# Design review: a minibinder against the Hahellaceae ribonuclease P protein component

Target sequence: MGMNESFPRVARLLAKRDFSTVFEDNHFKRNAPQVLMLCHRPADPDQASGSRLGVIVAKKQVKRAHERNRLKRLAREQFRVLRSELPTADIVMLFRHPAQFCSNAELSEILRKHLLGLQRKYQDVQASLESQ

Starting binder sequence: NKEEEKFLRKLIKDLLNELLDAKLEDKDEIINEYAKVYPFSPDIAELVSIAPDAINDPDIEKDEKETMQMFIDIIVKKILKERQ

Predicted structure:
Amino acid sequence: MGMNESFPRVARLLAKRDFSTVFEDNHFKRNAPQVLMLCHRPADPDQASGSRLGVIVAKKQVKRAHERNRLKRLAREQFRVLRSELPTADIVMLFRHPAQFCSNAELSEILRKHLLGLQRKYQDVQASLESQ
Amino acid sequence: NKEEEKFLRKLIKDLLNELLDAKLEDKDEIINEYAKVYPFSPDIAELVSIAPDAINDPDIEKDEKETMQMFIDIIVKKILKERQ
Repeated sequence: MGMNESFPRVARLLAKRDFSTVFEDNHFKRNAPQVLMLCHRPADPDQASGSRLGVIVAKKQVKRAHERNRLKRLAREQFRVLRSELPTADIVMLFRHPAQFCSNAELSEILRKHLLGLQRKYQDVQASLESQ
Repeated sequence: NKEEEKFLRKLIKDLLNELLDAKLEDKDEIINEYAKVYPFSPDIAELVSIAPDAINDPDIEKDEKETMQMFIDIIVKKILKERQ
């Protein structure tokens, strides 16, 4: 959990091309008033280097920089904690105006539920393979 | 159609620029007005609505012009595919 839970800036951020892929082709999404999650699973997930996260908090949505930084930190923290359990996917989280008014606990729970939705999809695929 | 694609690219560029300047509460009305000129699905409307946020986030992209062009390309491609 320690080293896998760290979030090195370069190693786990989506590159420009990968952002466009998620926006163009998002196989799974979860929507809440506070945050939209878009996910793209690569065609051959076994050849990918694991899950990656991009976080968007526009100034028009959240005016104060420390609030934008808080939202990004919470998203990266939840991703870091769950990353080893997630199916290989490129994930974009886009925060909206109401998110800034959530407590850390409330927002962390919303983020966890979004990520569990993706994890549950992976568990369904694995259960299907085991029943063959 | 080459002429339809050229028109659509200008329309989407104008739409995204208008959304970048708009207040948050005005964005849906702006999108709906453009959809009267050239209809597109709710899924594409969602992408149009979030594109300005990605364009203005410096952590995602340092070059707003390049990010704008990326969204124009994606949105136009999706619209043209829906018409096939």

All structures and outcomes below are computational predictions, untested by experiment.

## L19A

The L19A variant looked like a better binder than the starting design in the predictions. In helix 1, Leu19 had only grazed target Lys60, whereas Ala19 hydrogen-bonded to it through the backbone. Binder Asn56 gained packing and a backbone-to-backbone hydrogen bond with target Lys59, and binder Glu61 formed a salt bridge to the same lysine, although some packing on target Phe23, Leu36 and Lys60 was lost. The smaller side chain may have let the binder settle against this target loop. This design became the current lead.

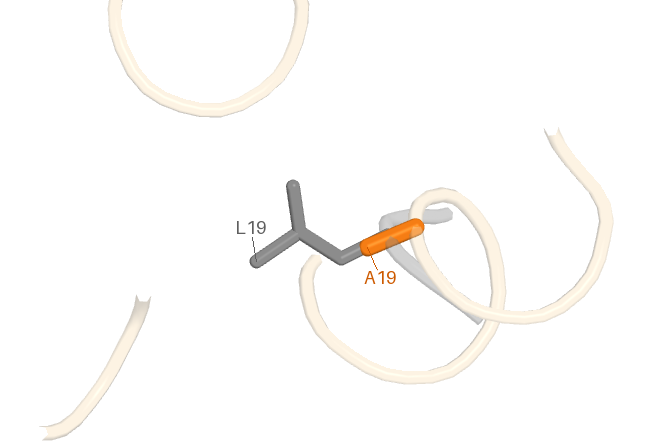
Close-up of L19A, with the old side chain gray and the new one orange; target residues, blue in close-ups, are too distant to appear here. The close-ups each come from a single predicted structure, whose polar contacts are dashed; a bond that most other predictions lack is treated as absent in the text.

## D53A/N56D

On assessment, D53A/N56D was predicted to underperform the current lead. In helix 3, Asp53 had hydrogen-bonded to target Gln61 and rested against Ala58, Gln61 and Leu94; Ala53 kept only the Leu94 contact. Binder Asp56 preserved the contacts of Asn56. The loss at position 53 was a plausible cause, but the substitutions were not separated.

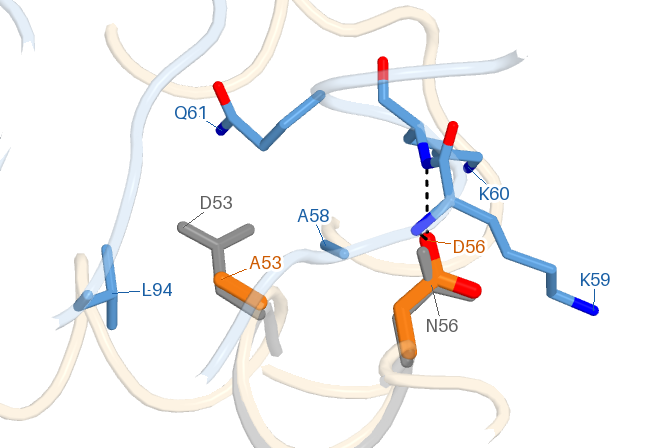
Close-up of D53A/N56D with target Ala58, Lys59, Lys60, Gln61 and Leu94.

## E61G

Set against the current lead, E61G showed superior predicted binding. Loop residue Glu61 gave up its salt bridge to target Lys59, and glycine made no lasting contact. Elsewhere, binder Ile50, Ile60 and Met70 gained packing on target Leu36, Phe19 and Lys16, respectively. A more flexible loop may have helped these nonpolar side chains seat themselves. E61G was carried forward.

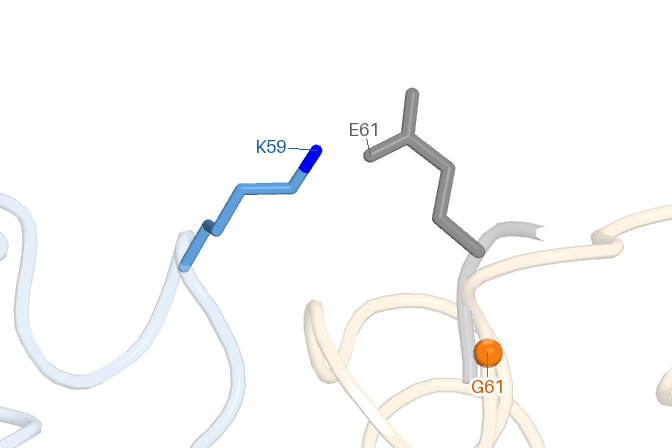
Close-up of E61G with target Lys59.

## L24T/P58K

The modelled L24T/P58K variant looked like neither a better nor a worse binder than the current lead. In helix 2, Thr24 exchanged leucine's packing on target Gln61 for a hydrogen bond to the backbone of target Lys60. Binder loop residue Pro58 had only skimmed the target, and Lys58 found no stable partner. Neither substitution was kept.

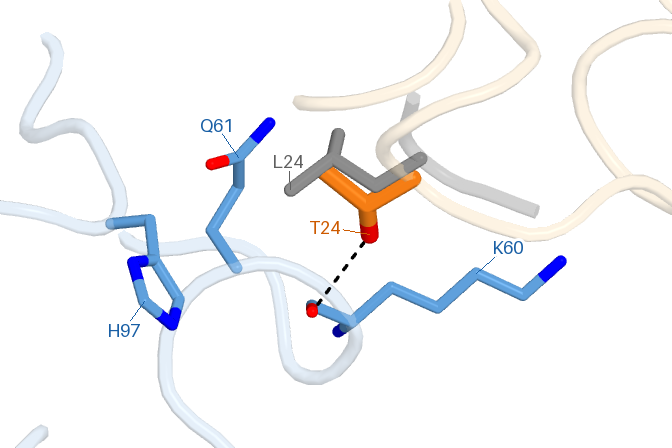
Close-up of L24T with target Lys60, Gln61 and His97.

## A54T/F71M

When A54T/F71M was assessed, the binder was predicted to outperform the current lead. In helix 3, Ala54 had scarcely reached target Ile56, while Thr54 lay against both Ile56 and Phe23. In helix 4, Met71 maintained the contact that phenylalanine had made with target Phe23, though neighboring Met70 lost its own. Threonine's extra bulk may have filled space on this hydrophobic patch, with flexible methionine adapting beside it, but neither could be credited alone. Both entered the current lead.

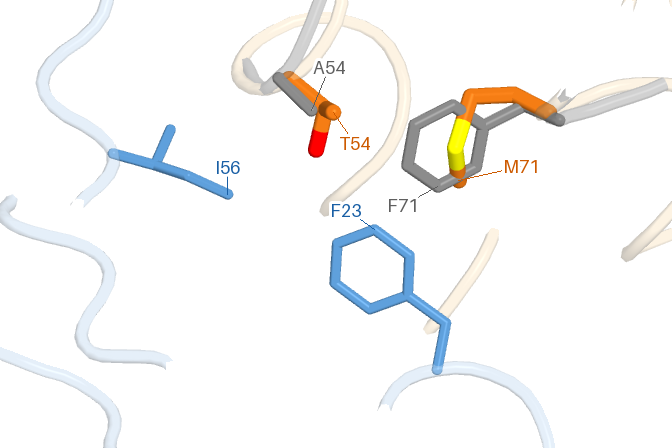
Close-up of A54T/F71M with target Phe23 and Ile56.

## A22D/D57V

The A22D/D57V variant looked like a far worse binder than the current lead in the predictions. Loop residue Asp57 had formed a salt bridge with target Lys72 and a hydrogen bond to the backbone of target Val57. Valine touched target Ile56 and Ala58 but could supply neither polar interaction. In another binder loop, Asp22 replaced a backbone hydrogen bond to target Lys60 with a salt bridge. Losing Asp57 seemed the likelier cause, although A22D may have contributed.

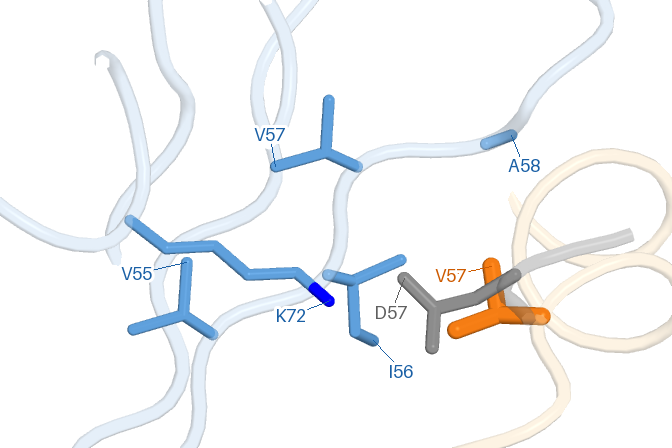
Close-up of D57V with target Val55, Ile56, Val57, Ala58 and Lys72.

## E46F/D57Y

Assessment of E46F/D57Y predicted a binder that underperformed the current lead by a wide margin. In helix 3, Phe46 traded the Glu46 salt bridge with target Lys29 for packing on Lys29, Leu36 and Leu38. Binder Tyr57 lay along target Val55 to Val57 and hydrogen-bonded to the Val55 backbone, but the bridge to target Lys72 was gone. Aromatic packing apparently could not make up for the charge pairs.

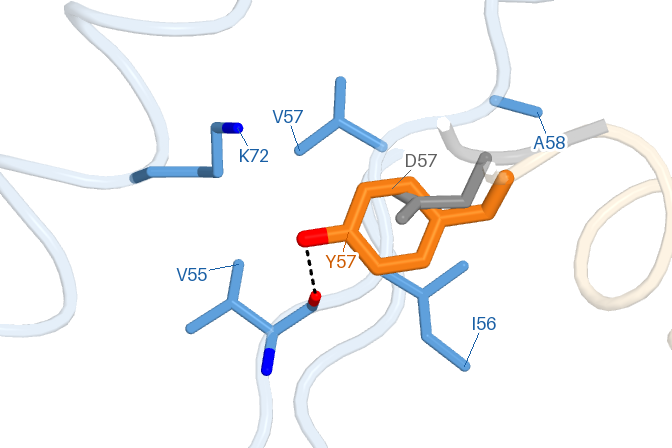
Close-up of D57Y with target Val55, Ile56, Val57, Ala58 and Lys72.

## D53S/N56D

Compared with the current lead, D53S/N56D was indistinguishable in predicted binding. Binder Ser53 lost the contacts with target Ala58 and Gln61 and touched Leu94 instead, while binder Asp56 again preserved the contacts of asparagine. D53A/N56D had lost the same contacts and fared worse, so those losses alone did not explain the outcomes. Serine's polarity or the intervening changes to the lead may have mattered. The pair was not adopted.

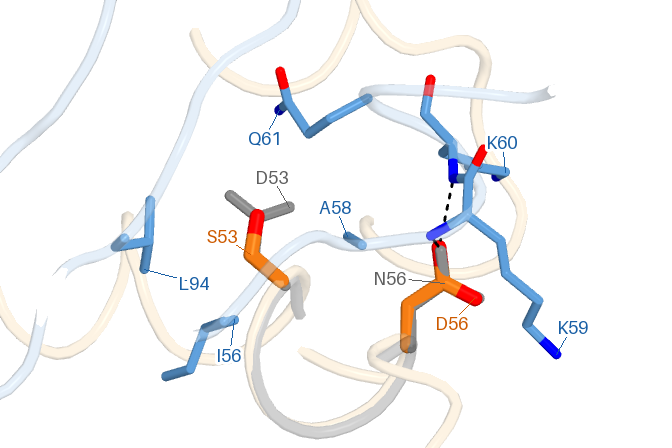
Close-up of D53S/N56D with target Ile56, Ala58, Lys59, Lys60, Gln61 and Leu94.

## I60K

As modelled, I60K looked like a worse binder than the current lead. Loop residue Ile60 had nestled against target Lys16 and Phe19, with a backbone hydrogen bond to Lys16. The new lysine retained only the Phe19 contact. A positive charge probably suited this site poorly, beside a target lysine and an aromatic ring.

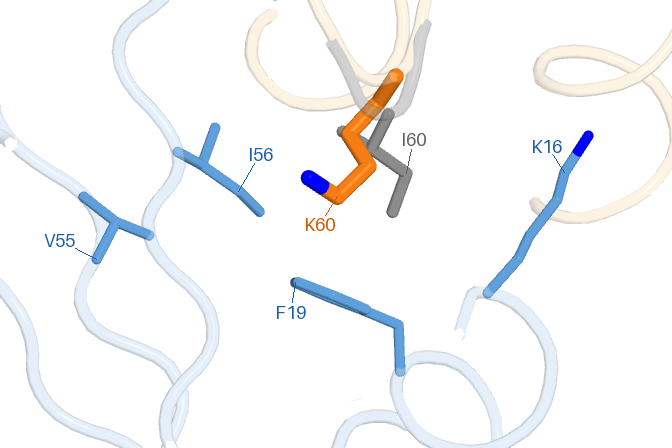
Close-up of I60K with target Lys16, Phe19, Val55 and Ile56.

## I74V

On assessment, I74V was predicted to perform like the current lead. In helix 4, Val74 reached target Ser20, Phe23 and Glu24 just as isoleucine had, suggesting that the extra carbon was dispensable. The lead kept Ile74.

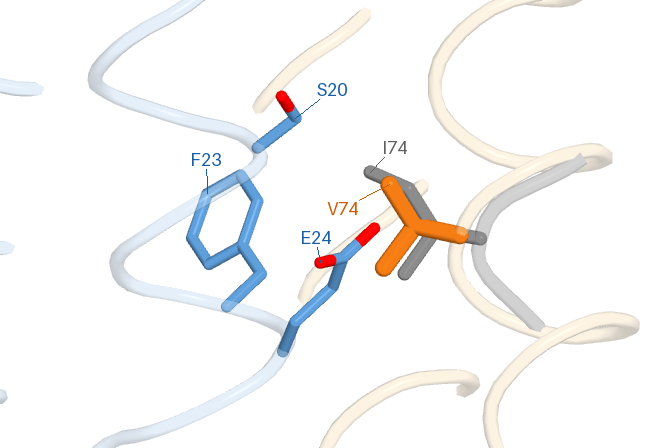
Close-up of I74V with target Ser20, Phe23 and Glu24.

## E46H

Set against the current lead, E46H showed inferior predicted binding. Binder His46 touched target Leu36 but lacked glutamate's salt bridge to target Lys29. Histidine is mostly neutral, so this single substitution suggested that the negative charge mattered here.

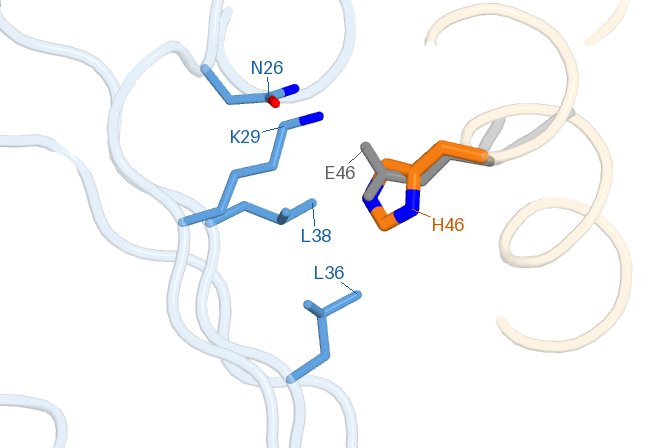
Close-up of E46H with target Asn26, Lys29, Leu36 and Leu38.

## E66S

The E66S variant looked neither stronger nor weaker than the current lead in predicted binding. In helix 4, Ser66 replaced the salt bridge to target Lys16 with a hydrogen bond, and binder Ile60 lost its backbone bond to that lysine. A neutral polar partner apparently sufficed, but the substitution was not carried forward.

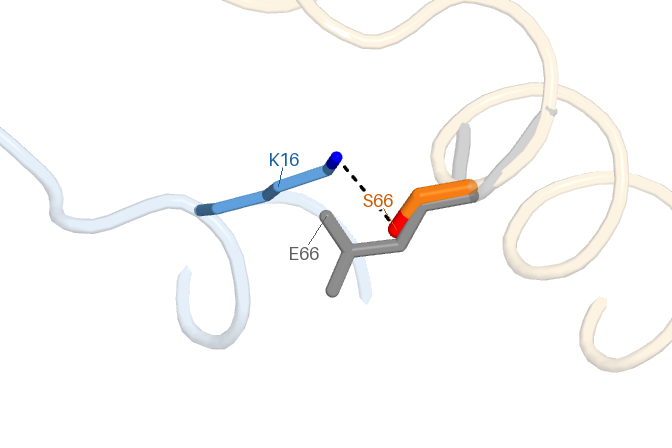
Close-up of E66S with target Lys16.

## K27E/K78R

Once assessed, K27E/K78R was expected to perform on a par with the current lead. In helix 2, Lys27 had only brushed target Gln61, whereas Glu27 formed a salt bridge with target Lys60. In helix 4, Arg78 lost lysine's hydrogen bond to the backbone of target Glu24, and binder Lys77 lost its salt bridge to that residue. Gains and losses may have cancelled, and the lead was unchanged.

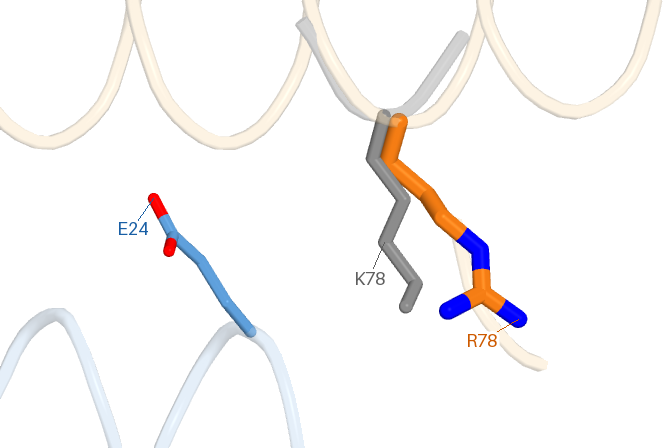
Close-up of K78R with target Glu24.

## E46Y

Against the current lead, the computed binding of E46Y was far inferior. The salt bridge to target Lys29 disappeared, and the binder shifted on the target, with Tyr46 lying against target Leu94. Binder Met70 and Lys78 also lost their respective contacts with target Lys16 and Glu24. Replacing the charge with a bulky ring seemed to disturb the wider interface.

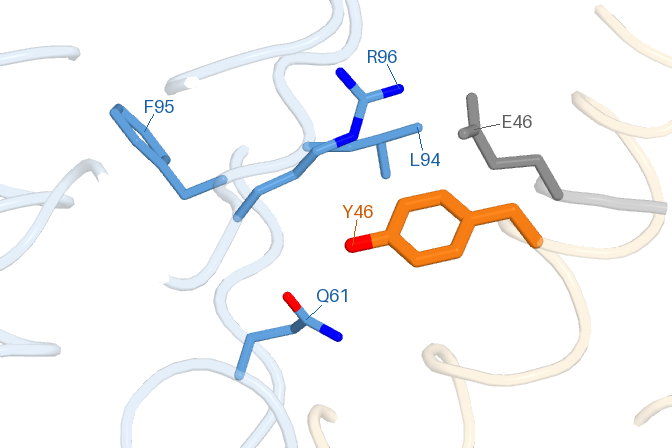
Close-up of E46Y, with the old binder laid onto the new pose, showing target Gln61, Leu94, Phe95 and Arg96.

## L20F/D21Q

The modelled L20F/D21Q variant looked like no better or worse a binder than the current lead. In helix 1, Phe20 kept the backbone hydrogen bond to target Lys60, and Gln21, like aspartate, hardly reached that residue. A contact made through the main chain was presumably insensitive to these side chains. Neither substitution was retained.

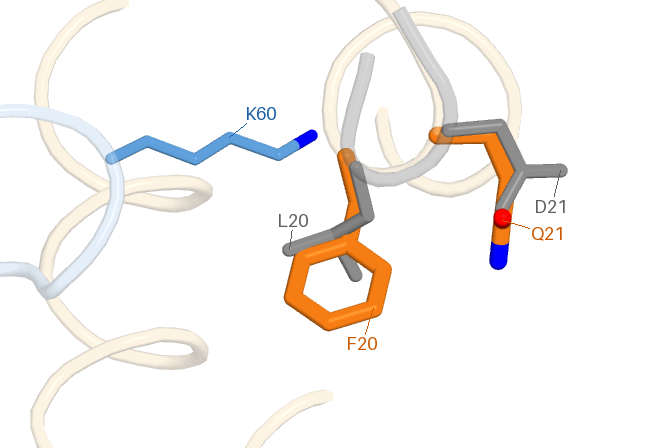
Close-up of L20F/D21Q with target Lys60.

## E66D

Assessed in turn, E66D was predicted to match the current lead. The shorter binder Asp66 still formed the salt bridge with target Lys16, whose flexible side chain probably accommodated different polar partners. Glu66 stayed in the lead.

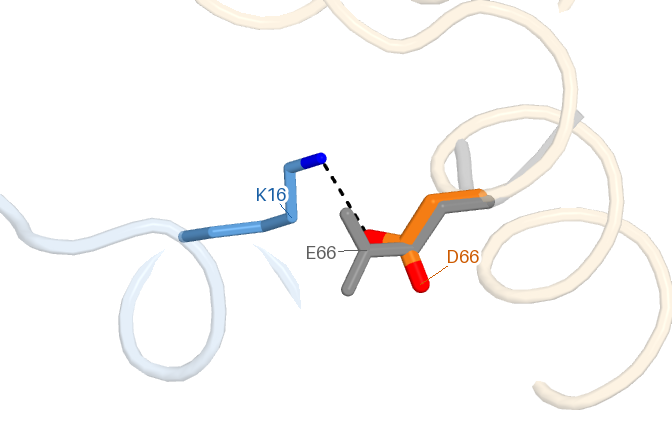
Close-up of E66D with target Lys16.

## L19A/A54T/E61G/F71M

The best design overall combined L19A/A54T/E61G/F71M. It was predicted to bind far better than the starting design, and its interface was modelled with confidence.

Final binder sequence: NKEEEKFLRKLIKDLLNEALDAKLEDKDEIINEYAKVYPFSPDIAELVSIAPDTINDPDIGKDEKETMQMMIDIIVKKILKERQ

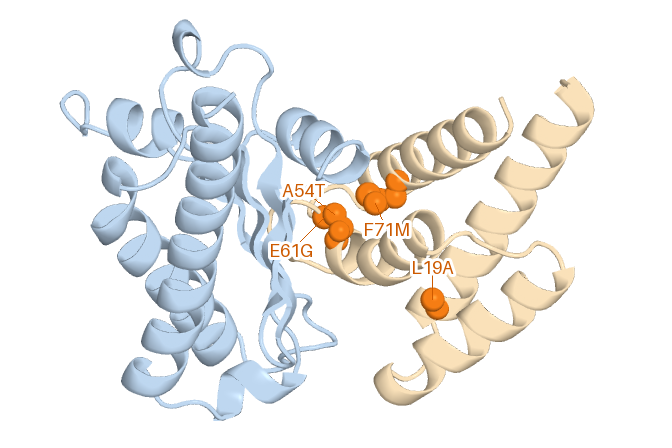
The whole final complex, with the target pale blue, the binder pale orange and side chains that differ from the start as orange spheres.

## What the predictions favored

The predictions favored a hydrophobic center flanked by specific polar contacts. Binder Leu47, Ile50, Thr54, Met71 and Ile74 covered target Phe23, with valine equally acceptable at position 74. Nonpolar Ile60 was preferred to lysine beside target Lys16 and Phe19. Binder Asn56 secured the backbone of target Lys59 and Lys60, while small residues at binder positions 19 and 61 appeared to help indirectly.

The clearest preference was for acidic side chains at binder positions 46 and 57, opposite target Lys29 and Lys72. Every design that replaced either fared worse, although Asp57 was only changed alongside another residue. Binder position 66 was more permissive, accepting glutamate, aspartate or serine against target Lys16. The changes to avoid were trading Glu46 or Asp57 for hydrophobic or aromatic packing, placing a positive charge at binder position 60, and combining D53A with N56D.